A tyrosine near the C-terminus of the target, regulator of ribonuclease activity B from Psychromonas ingrahamii, was the landmark of this binding site. It sat on a strand amid a surface rich in glutamate and aspartate, and both chains of the starting antibody Fv reached for its ring.

Target sequence: MEKALSLEELLAEYREETEEIVEAILEDGSNPDAVYMIEHHLSCTDFDVLEKAAIACFKKGYEVTDPEECELEDGSIILSFDVTVEMNLDEEAIMEDIEKLVVLAQSFSIDYDGWGTYPEE

Starting design: VH: QVQLVQSGAEVKKPGASVKVSCKGSGYKFRRNIYHWVRQAPGQRLEWIGEINSYNRIKKYNQKFKGRVTLTVDISASTAYMELSSLRSEDTAVYYCARTAPYIQYQIAIWGQGTLVTVSS VL: DVVMTQSPLSLPVTPGEPASISCRSSQSLLKSYGRNFLNWYLQKPGQSPQLLIYGASNRASGVPDRFSGSGSGTDFTLKISRVEAEDVGVYYCMQLNRYSGTFGQGTKVEIK

Predicted structure:
Amino acid sequence: MEKALSLEELLAEYREETEEIVEAILEDGSNPDAVYMIEHHLSCTDFDVLEKAAIACFKKGYEVTDPEECELEDGSIILSFDVTVEMNLDEEAIMEDIEKLVVLAQSFSIDYDGWGTYPEE
Amino acid sequence: QVQLVQSGAEVKKPGASVKVSCKGSGYKFRRNIYHWVRQAPGQRLEWIGEINSYNRIKKYNQKFKGRVTLTVDISASTAYMELSSLRSEDTAVYYCARTAPYIQYQIAIWGQGTLVTVSS
Amino acid sequence: DVVMTQSPLSLPVTPGEPASISCRSSQSLLKSYGRNFLNWYLQKPGQSPQLLIYGASNRASGVPDRFSGSGSGTDFTLKISRVEAEDVGVYYCMQLNRYSGTFGQGTKVEIK
């Protein structure tokens, strides 16, 4: 039986991934001094729980999208919303938000599904 | 080097199913969005759908709802598309593709294509 | 459903001359963040498509600077400042968002 990752282990994995993503974006020629739109993805199966989490994110000063239905690989339905943040492509700033959102997700018993962005010239 | 390598050409009869595989290499397979696109002879590219390999969320063109199944096998680094109830108009080259390794909303890396021919 | 409309559908060109391809979307592709979710692809004869332009105006890695994209919202343009023989093929605009993707009809560029 496989043990669930501790918060520290999970955040270490996100930090490694974030370093790889930021490096790849810059190697593709994106402008390191531009402002990027960072999208963090959150999900769960319960609309009321997810909506409360989205409100909590908004109250912390984040921009959030409306929750939407998504279909999983097995055909079941999940709900998701994004937290969007404008910032320079700064690993530590991104990791600060990741930590806040992972902790928030755990407190609401919802999932943090990672982040993505758009390259800038 | 990042590559997507698809399974070989298929010939099928109407009413059958086909399952096309798309094996990825040169990157972390589990953190990507995989797309499927087809092109009938002389026709435009047509988006079939996508599956996100880390959260398993899938989306598809409503034209194919009920006939298309998208799956991933992380341990095999392979995405799959299965199309059922085949018709002659399903004859096309089927491409798998993915977003850039760090970017959403753009298909950047394409497989070589798989010809599926549906004939009596 | 987003409808993508390209013109012209056929574009014979003389090498060294400029070329211009138009793409129109039935819905705005401009997101609240000031970015357009519009990409351009080239499919050379017998090959898989390749990404040329993303975000309406950004050249993908390795794409020559003779290719440029412009436009916003619903109207977009791809320009080739001086067409070379290797530029022949079918050019597609594509929208891709959180929900779905749609290609234009394609513009066949060929040497006349």
């Amino acid at each position: 039986m496989e043990k669930a990752l501790s918060l520290e282990e999970l955040l270490a994995e996100y930090r490694e991934e974030t370093e790889e993503i930021v490096e790849a974006i810059l190697e593709d020629g994106s402008n390191p001094d531009a402002v990027y739109m960072i999208e963090h993805h959150l999900s769960c199966t319960d609309f009321d729980v997810l909506e409360k989490a989205a409100i909590a994110c908004f109250k912390k000063g984040y921009e959030v999208t409306d929750p939407e239905e998504c279909e999983l690989e097995d055909g079941s339905i999940i709900l998701s919303f994004d937290v969007t943040v404008e910032m320079n492509l700064d690993e530590e700033a991104i990791m600060e938000d990741i930590e806040k959102l992972v902790v928030l997700a755990q407190s609401f018993s919802i999932d943090y599904d990672g982040w993505g962005t758009y390259p800038e010239e | 080097q990042v590559q997507l390598v698809q399974s070989g050409a298929e010939v099928k009869k109407p009413g059958a199913s086909v399952k096309v595989s798309c094996k990825g290499s040169g990157y972390k397979f589990r953190r990507n969005i995989y797309h499927w696109v087809r092109q009938a002879p002389g026709q435009r590219l047509e988006w079939i759908g996508e599956i996100n390999s880390y959260n398993r969320i899938k989306k598809y063109n409503q034209k194919f709802k009920g006939r298309v199944t998208l799956t991933v096998d992380i341990s095999a680094s392979t995405a799959y598309m299965e199309l059922s109830s085949l018709r002659s108009e399903d004859t096309a080259v089927y491409y798998c593709a993915r977003t850039a390794p760090y970017i959403q909303y753009q298909i950047a890396i394409w497989g070589q294509g798989t010809l599926v021919t549906v004939s009596s | 459903d987003v409808v993508m409309t390209q013109s012209p559908l056929s574009l014979p060109v003389t090498p060294g001359e400029p070329a211009s391809i138009s793409c129109r979307s039935s819905q705005s592709l401009l997101k609240s963040y000031g970015r357009n979710f519009l990409n351009w692809y080239l499919q050379k004869p017998g090959q898989s498509p390749q990404l040329l332009i993303y975000g309406a105006s950004n050249r993908a890695s390795g794409v020559p600077d003779r290719f440029s994209g412009s436009g916003s919202g619903t109207d977009f343009t791809l320009k080739i400042s001086r067409v070379e023989a290797e530029d022949v093929g079918v050019y597609y605009c594509m929208q891709l968002n959180r929900y779905s993707g749609t290609f234009g009809q394609g513009t066949k560029v060929e040497i006349k």

All structures and binding effects described here were predicted by computer, and none was measured in a laboratory. Binder residues are marked VH or VL and numbered sequentially along each chain, and unmarked residues belong to the target. Each mutant was built on the best design so far, called the reference, and compared with it.

## Mutant 1: VH Arg31Asn

VH Arg31, in CDR-H1, only grazed Glu17 on a target helix. The binder bearing VH Arg31Asn was predicted to perform like the reference. Asparagine grazed the same glutamate, while VH Tyr54 gained a hydrogen bond to Glu17 and VH Tyr60 lost one to Glu71. The arginine's charge apparently added little, and the reference stood.

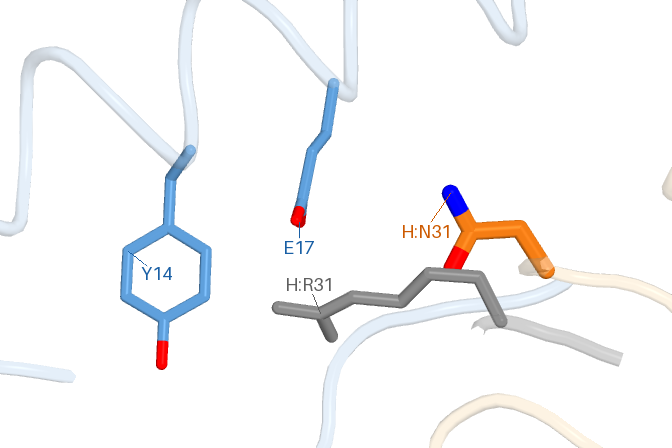
VH Arg31Asn, with the old side chain in gray, the new one in orange, and target residues Tyr14 and Glu17 in blue. Only one of the repeated predictions is pictured each time, with dashes for its possible hydrogen bonds; the text follows the consensus of the predictions, so the two can differ.

## Mutant 2: VH Tyr102Gln, VL Tyr54Ile and VL Arg98His

VH Tyr102 in CDR-H3 rested on Ile21, the framework residue VL Tyr54 lay against Pro119, and VL Arg98 in CDR-L3 formed salt bridges with Glu68 and Asp82. Scored against the target, this mutant showed essentially no change in predicted affinity and was set aside.

Glutamine and isoleucine preserved the packing, and the glutamine added a backbone hydrogen bond to Thr117. Histidine lost the salt bridges. Either those mattered little, or gains elsewhere offset them.

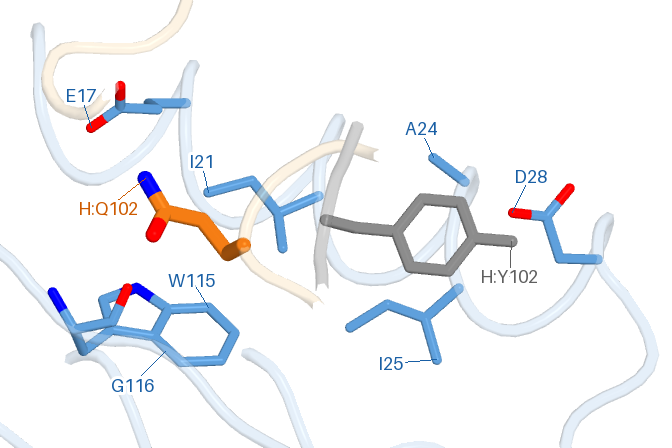
VH Tyr102Gln among target residues including Glu17, Ile21, Ile25 and Trp115.

## Mutant 3: VH Arg31Ser

Serine was next to replace VH Arg31 and its glancing contact with Glu17. Placed in the reference, VH Arg31Ser shifted predicted binding favorably and was carried forward. The serine made no lasting contact with the target, so the contacts did not explain why it helped when asparagine had not.

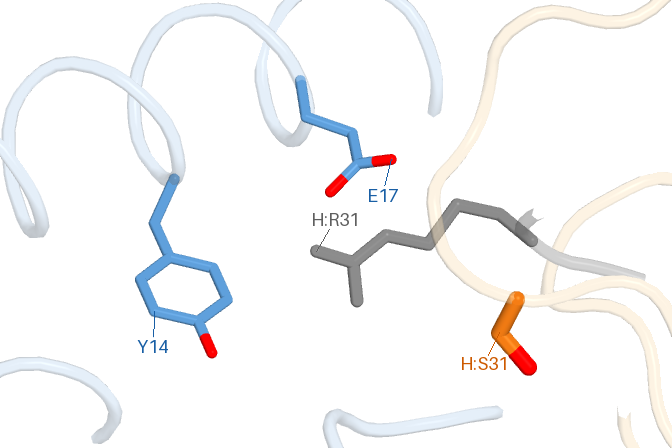
VH Arg31Ser beside target Tyr14 and Glu17.

## Mutant 4: VL Tyr99Gly

In the new reference, VL Tyr99 of CDR-L3 only brushed Glu68. The binder with VL Tyr99Gly roughly matched the reference in predicted binding and was not kept. Glycine had no steady contact, while VH Lys59 picked up a salt bridge to Glu68. The ring seemed dispensable.

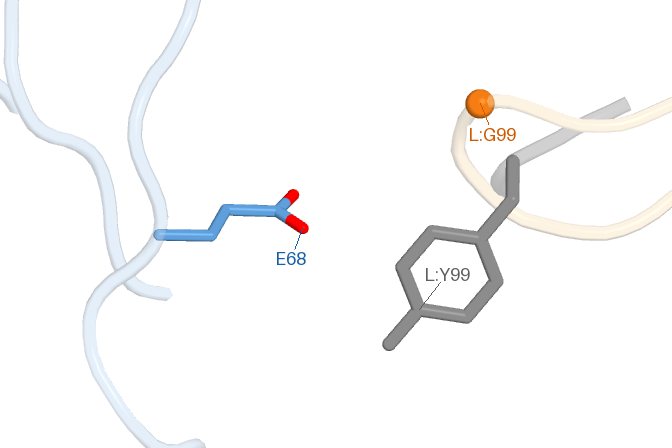
VL Tyr99Gly next to target Glu68.

## Mutant 5: VH Lys58His, VH Gln104Leu and VL Tyr33Glu

VH Lys58 in CDR-H2 held Glu71 through a salt bridge and a backbone hydrogen bond. VH Gln104 in CDR-H3 hydrogen-bonded to Glu39 and His41 on a target strand, and VL Tyr33 in CDR-L1 leaned on Met37. The combined replacements brought no clear change in computed affinity, so the reference stayed.

Histidine still hydrogen-bonded to Glu71. Leucine traded the glutamine's side-chain hydrogen bonds for packing but retained its backbone bond to Thr117, and the new glutamate left Met37. Gains and losses may have canceled.

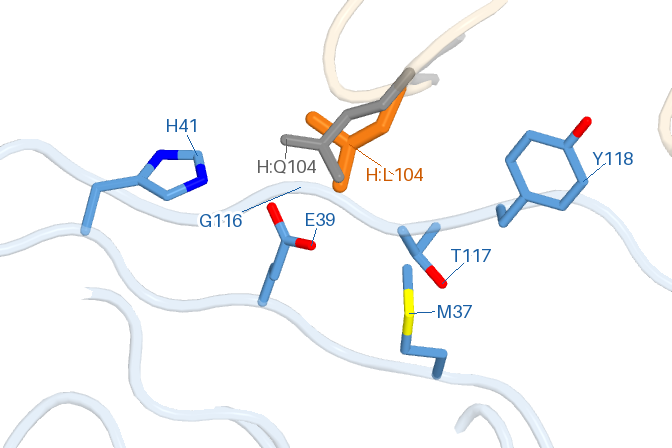
VH Gln104Leu with target residues including Glu39, His41, Gly116 and Thr117.

## Mutant 6: VH Gln104Glu

This replacement turned the amide that bonded to Glu39 and His41 into a carboxylate of nearly the same shape. Introduced into the reference, it moved modelled binding in an unfavorable direction and was dropped.

The bonds to His41 and the Thr117 backbone survived, but a negative charge now sat close to Glu39. An amide can donate a hydrogen bond to a carboxylate, whereas a second carboxylate repels it, which likely explained the loss.

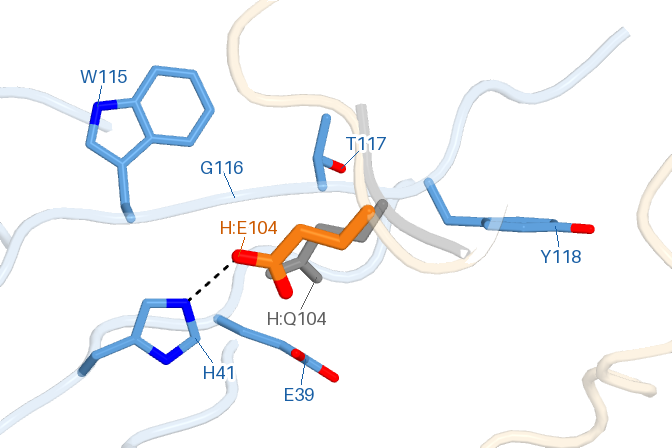
VH Gln104Glu near target Glu39, His41 and Trp115 through Tyr118.

## Mutant 7: VH Ile103Asp, VH Gln104Phe and VL Asn58Tyr

VH Ile103 nestled against Ile25 and Pro119, VH Gln104 bonded to Glu39, His41 and Thr117, and VL Asn58 in CDR-L2 touched Glu121. The binder bearing all three replacements underperformed the reference in the prediction and was discarded.

The binder shifted on the target. Aspartate lay against Tyr118, phenylalanine met His41, Gly114 and Trp115 without the old hydrogen bonds, and tyrosine found no steady partner. A charge in a hydrophobic spot and a bulky ring in a polar one were both plausible causes.

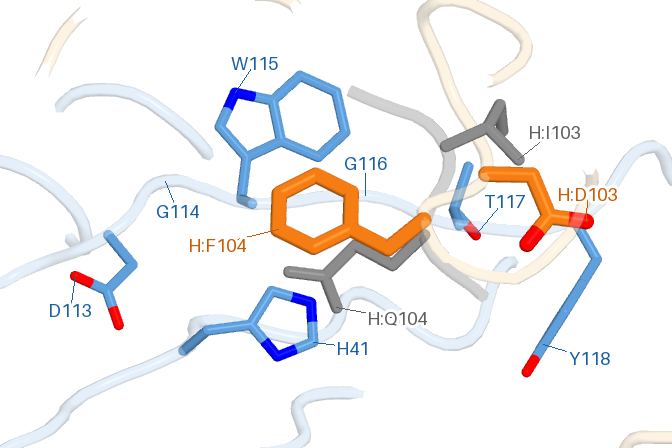
VH Gln104Phe and VH Ile103Asp, with the old binder laid onto the new pose, near target His41 and Asp113 through Tyr118.

## Mutant 8: VL Arg35Ile

VL Arg35 in CDR-L1 lay on Tyr118, formed a salt bridge with Glu120 and hydrogen-bonded to the Pro119 backbone. Against the target, VL Arg35Ile gave about the same predicted affinity and was not adopted. Isoleucine gave up the polar bonds and packed against Met37, Tyr118 and Glu120, suggesting that nonpolar contact could stand in for charge here.

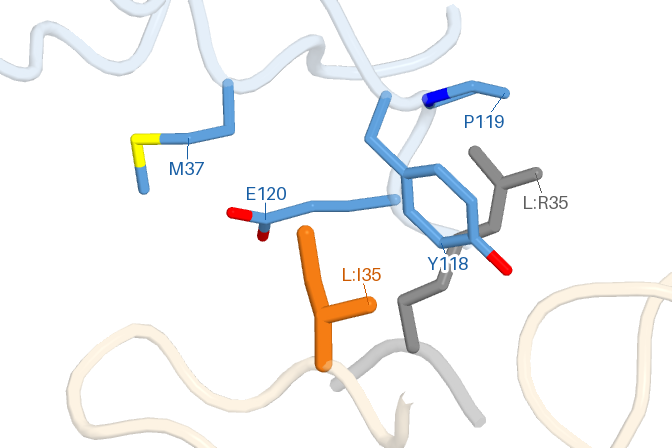
VL Arg35Ile with target Met37, Tyr118, Pro119 and Glu120.

## Mutant 9: VH Phe29Ser, VH Ala108Lys and VL Arg35Tyr

VH Phe29 in CDR-H1 lay along the helix at Glu17, Glu20 and Ile21. VH Ala108 in CDR-H3 had no steady contact, and VL Arg35 still engaged Tyr118 through Glu120. Together, the replacements shifted predicted binding favorably, and all three entered the reference.

Serine largely withdrew from the helix, lysine formed a salt bridge with Asp28, and tyrosine spread across Tyr118, Pro119 and Glu120. The new charge pair and the ring's packing may both have helped, though this mutant could not separate their effects.

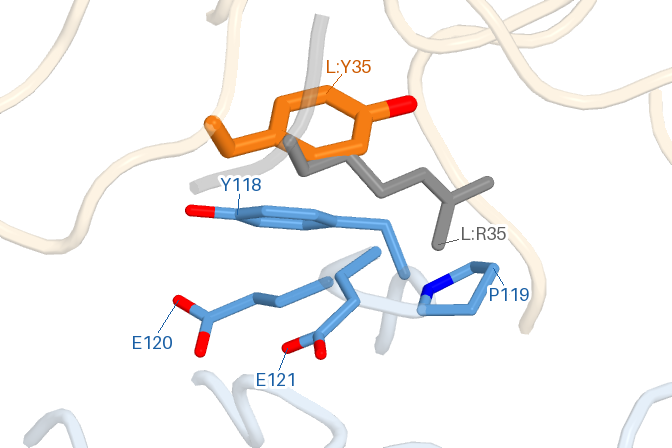
VL Arg35Tyr alongside target Tyr118 through Glu121.

## Mutant 10: VL Tyr35His

Histidine replaced the newly installed VL Tyr35, which covered Tyr118, Pro119 and Glu120. This binder was predicted to fall short of the reference, so tyrosine stayed. Histidine touched Tyr118 and hydrogen-bonded to the Pro119 backbone, but no longer packed against Pro119 or Glu120. Arginine, isoleucine and tyrosine had all reached Glu120, so broad coverage of this stretch probably mattered.

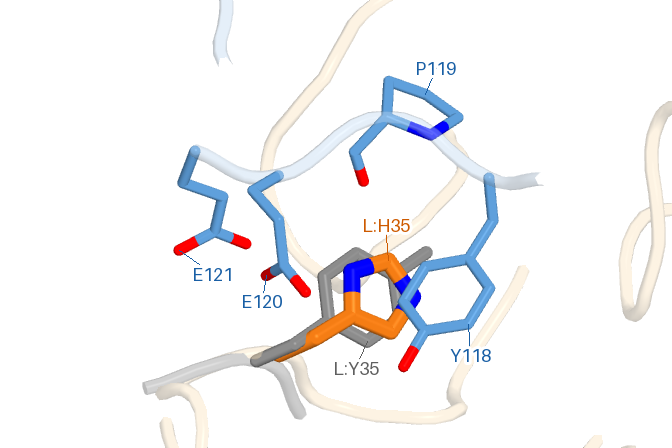
VL Tyr35His alongside target Tyr118 through Glu121.

## Mutant 11: VH Lys58Val

VH Lys58 ran along Glu71, Leu72 and Glu73, pairing with Glu71 through both backbone and charge. Scored against the target, VH Lys58Val showed a gain in predicted affinity and became the reference.

Valine kept the backbone bond and the packing, and the framework residue VH Lys65 took over the salt bridge to Glu71. Beta-branched side chains favor an extended backbone, so valine may have steadied the pairing with the target's strand.

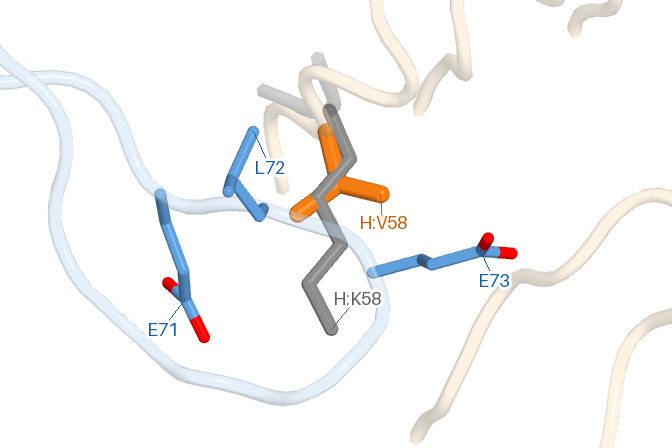
VH Lys58Val against target Glu71, Leu72 and Glu73.

## Mutant 12: VH Arg56Trp

VH Arg56 in CDR-H2 met Glu73 with a backbone hydrogen bond, packing and a salt bridge. Placed in the reference, VH Arg56Trp left computed binding about where it was and was not retained. Tryptophan kept everything except the salt bridge, again suggesting that this loop relied more on backbone pairing than on charge.

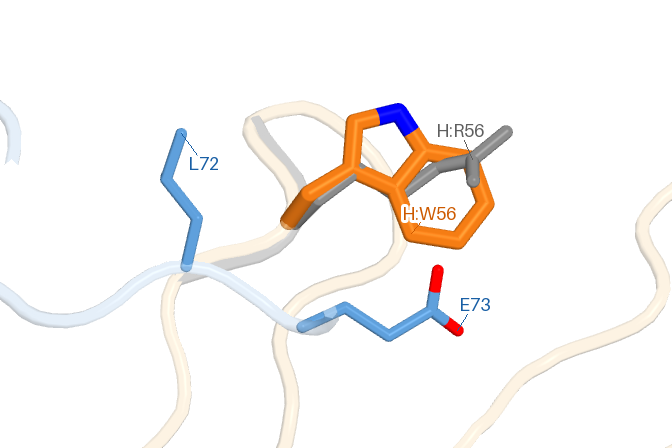
VH Arg56Trp beside target Leu72 and Glu73.

## Mutant 13: VH Arg30Thr, VH Gln104Pro and VH Lys108Ala

VH Arg30 in CDR-H1 formed salt bridges with Glu13 and Glu17 and rested on Tyr14. VH Gln104 bonded to Glu39, His41 and Thr117, and VH Lys108 paired with Asp28. The binder bearing these replacements was predicted to perform far worse than the reference and was discarded.

Threonine managed only a hydrogen bond to Glu17, and alanine lost Asp28. Proline, which has no backbone NH or polar side chain, merely touched Thr117. The large loss probably reflected damage at both helix and strands, with each replacement's share unknown.

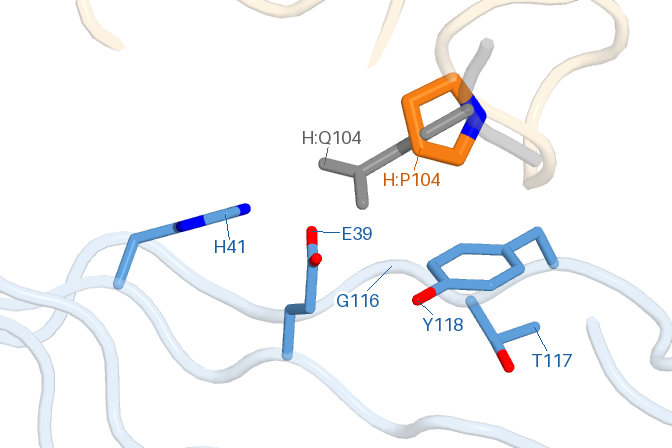
VH Gln104Pro with target Glu39, His41 and Gly116 through Tyr118.

## Mutant 14: VL Gly34Tyr

VL Gly34 in CDR-L1 scarcely reached Glu121, the target's last residue. VL Gly34Tyr produced no appreciable change in modelled affinity and was left out. The ring only skimmed Glu120, so it probably found little surface to hold.

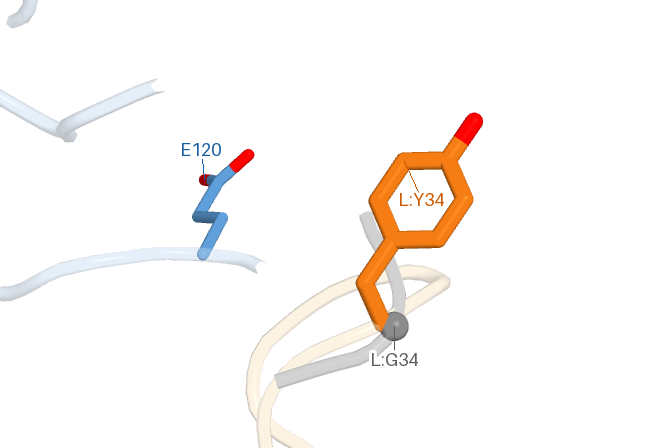
VL Gly34Tyr near target Glu120.

## The final design

Mutant 11 was the best overall, with far better predicted binding than the start. It carried VH Phe29Ser, VH Arg31Ser, VH Lys58Val, VH Ala108Lys and VL Arg35Tyr.

Final sequence: VH: QVQLVQSGAEVKKPGASVKVSCKGSGYKSRSNIYHWVRQAPGQRLEWIGEINSYNRIVKYNQKFKGRVTLTVDISASTAYMELSSLRSEDTAVYYCARTAPYIQYQIKIWGQGTLVTVSS VL: DVVMTQSPLSLPVTPGEPASISCRSSQSLLKSYGYNFLNWYLQKPGQSPQLLIYGASNRASGVPDRFSGSGSGTDFTLKISRVEAEDVGVYYCMQLNRYSGTFGQGTKVEIK

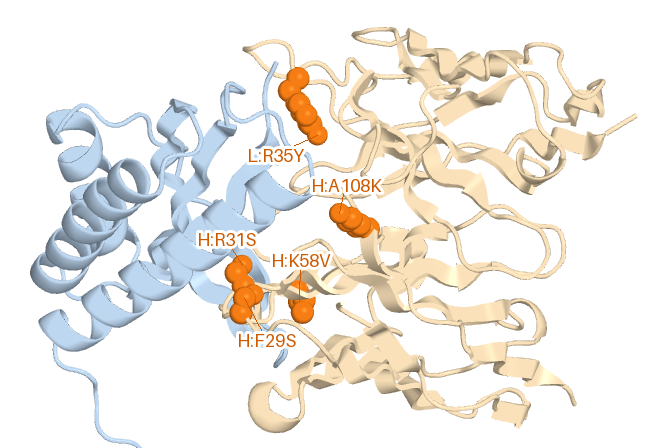
The final complex, with the target in pale blue, the binder in pale orange, and side chains that differ from the start as orange spheres.

## What this target wanted

The predictions favored a CDR-H3 with nonpolar packing from VH Tyr102 and VH Ile103 against Ile21 and Ile25, and a neutral amide at VH 104 facing Glu39 and His41. Leucine was tolerated there in combination. Glutamate was the clearest thing to avoid, while phenylalanine and proline there, and aspartate at VH 103, appeared only in combinations with weaker predicted binding.

Around that core, the favored design set the positive VH Arg30 and VH Lys108 against the acidic helix, although neither was tested alone. Yet an acidic target did not reward positive charge everywhere. The predictions preferred serine at VH 31 and valine at VH 58, with the CDR-H2 backbone paired to Glu71 and Glu73. At VL 35 they favored tyrosine over histidine, with a broad ring lying across Tyr118, Pro119 and Glu120.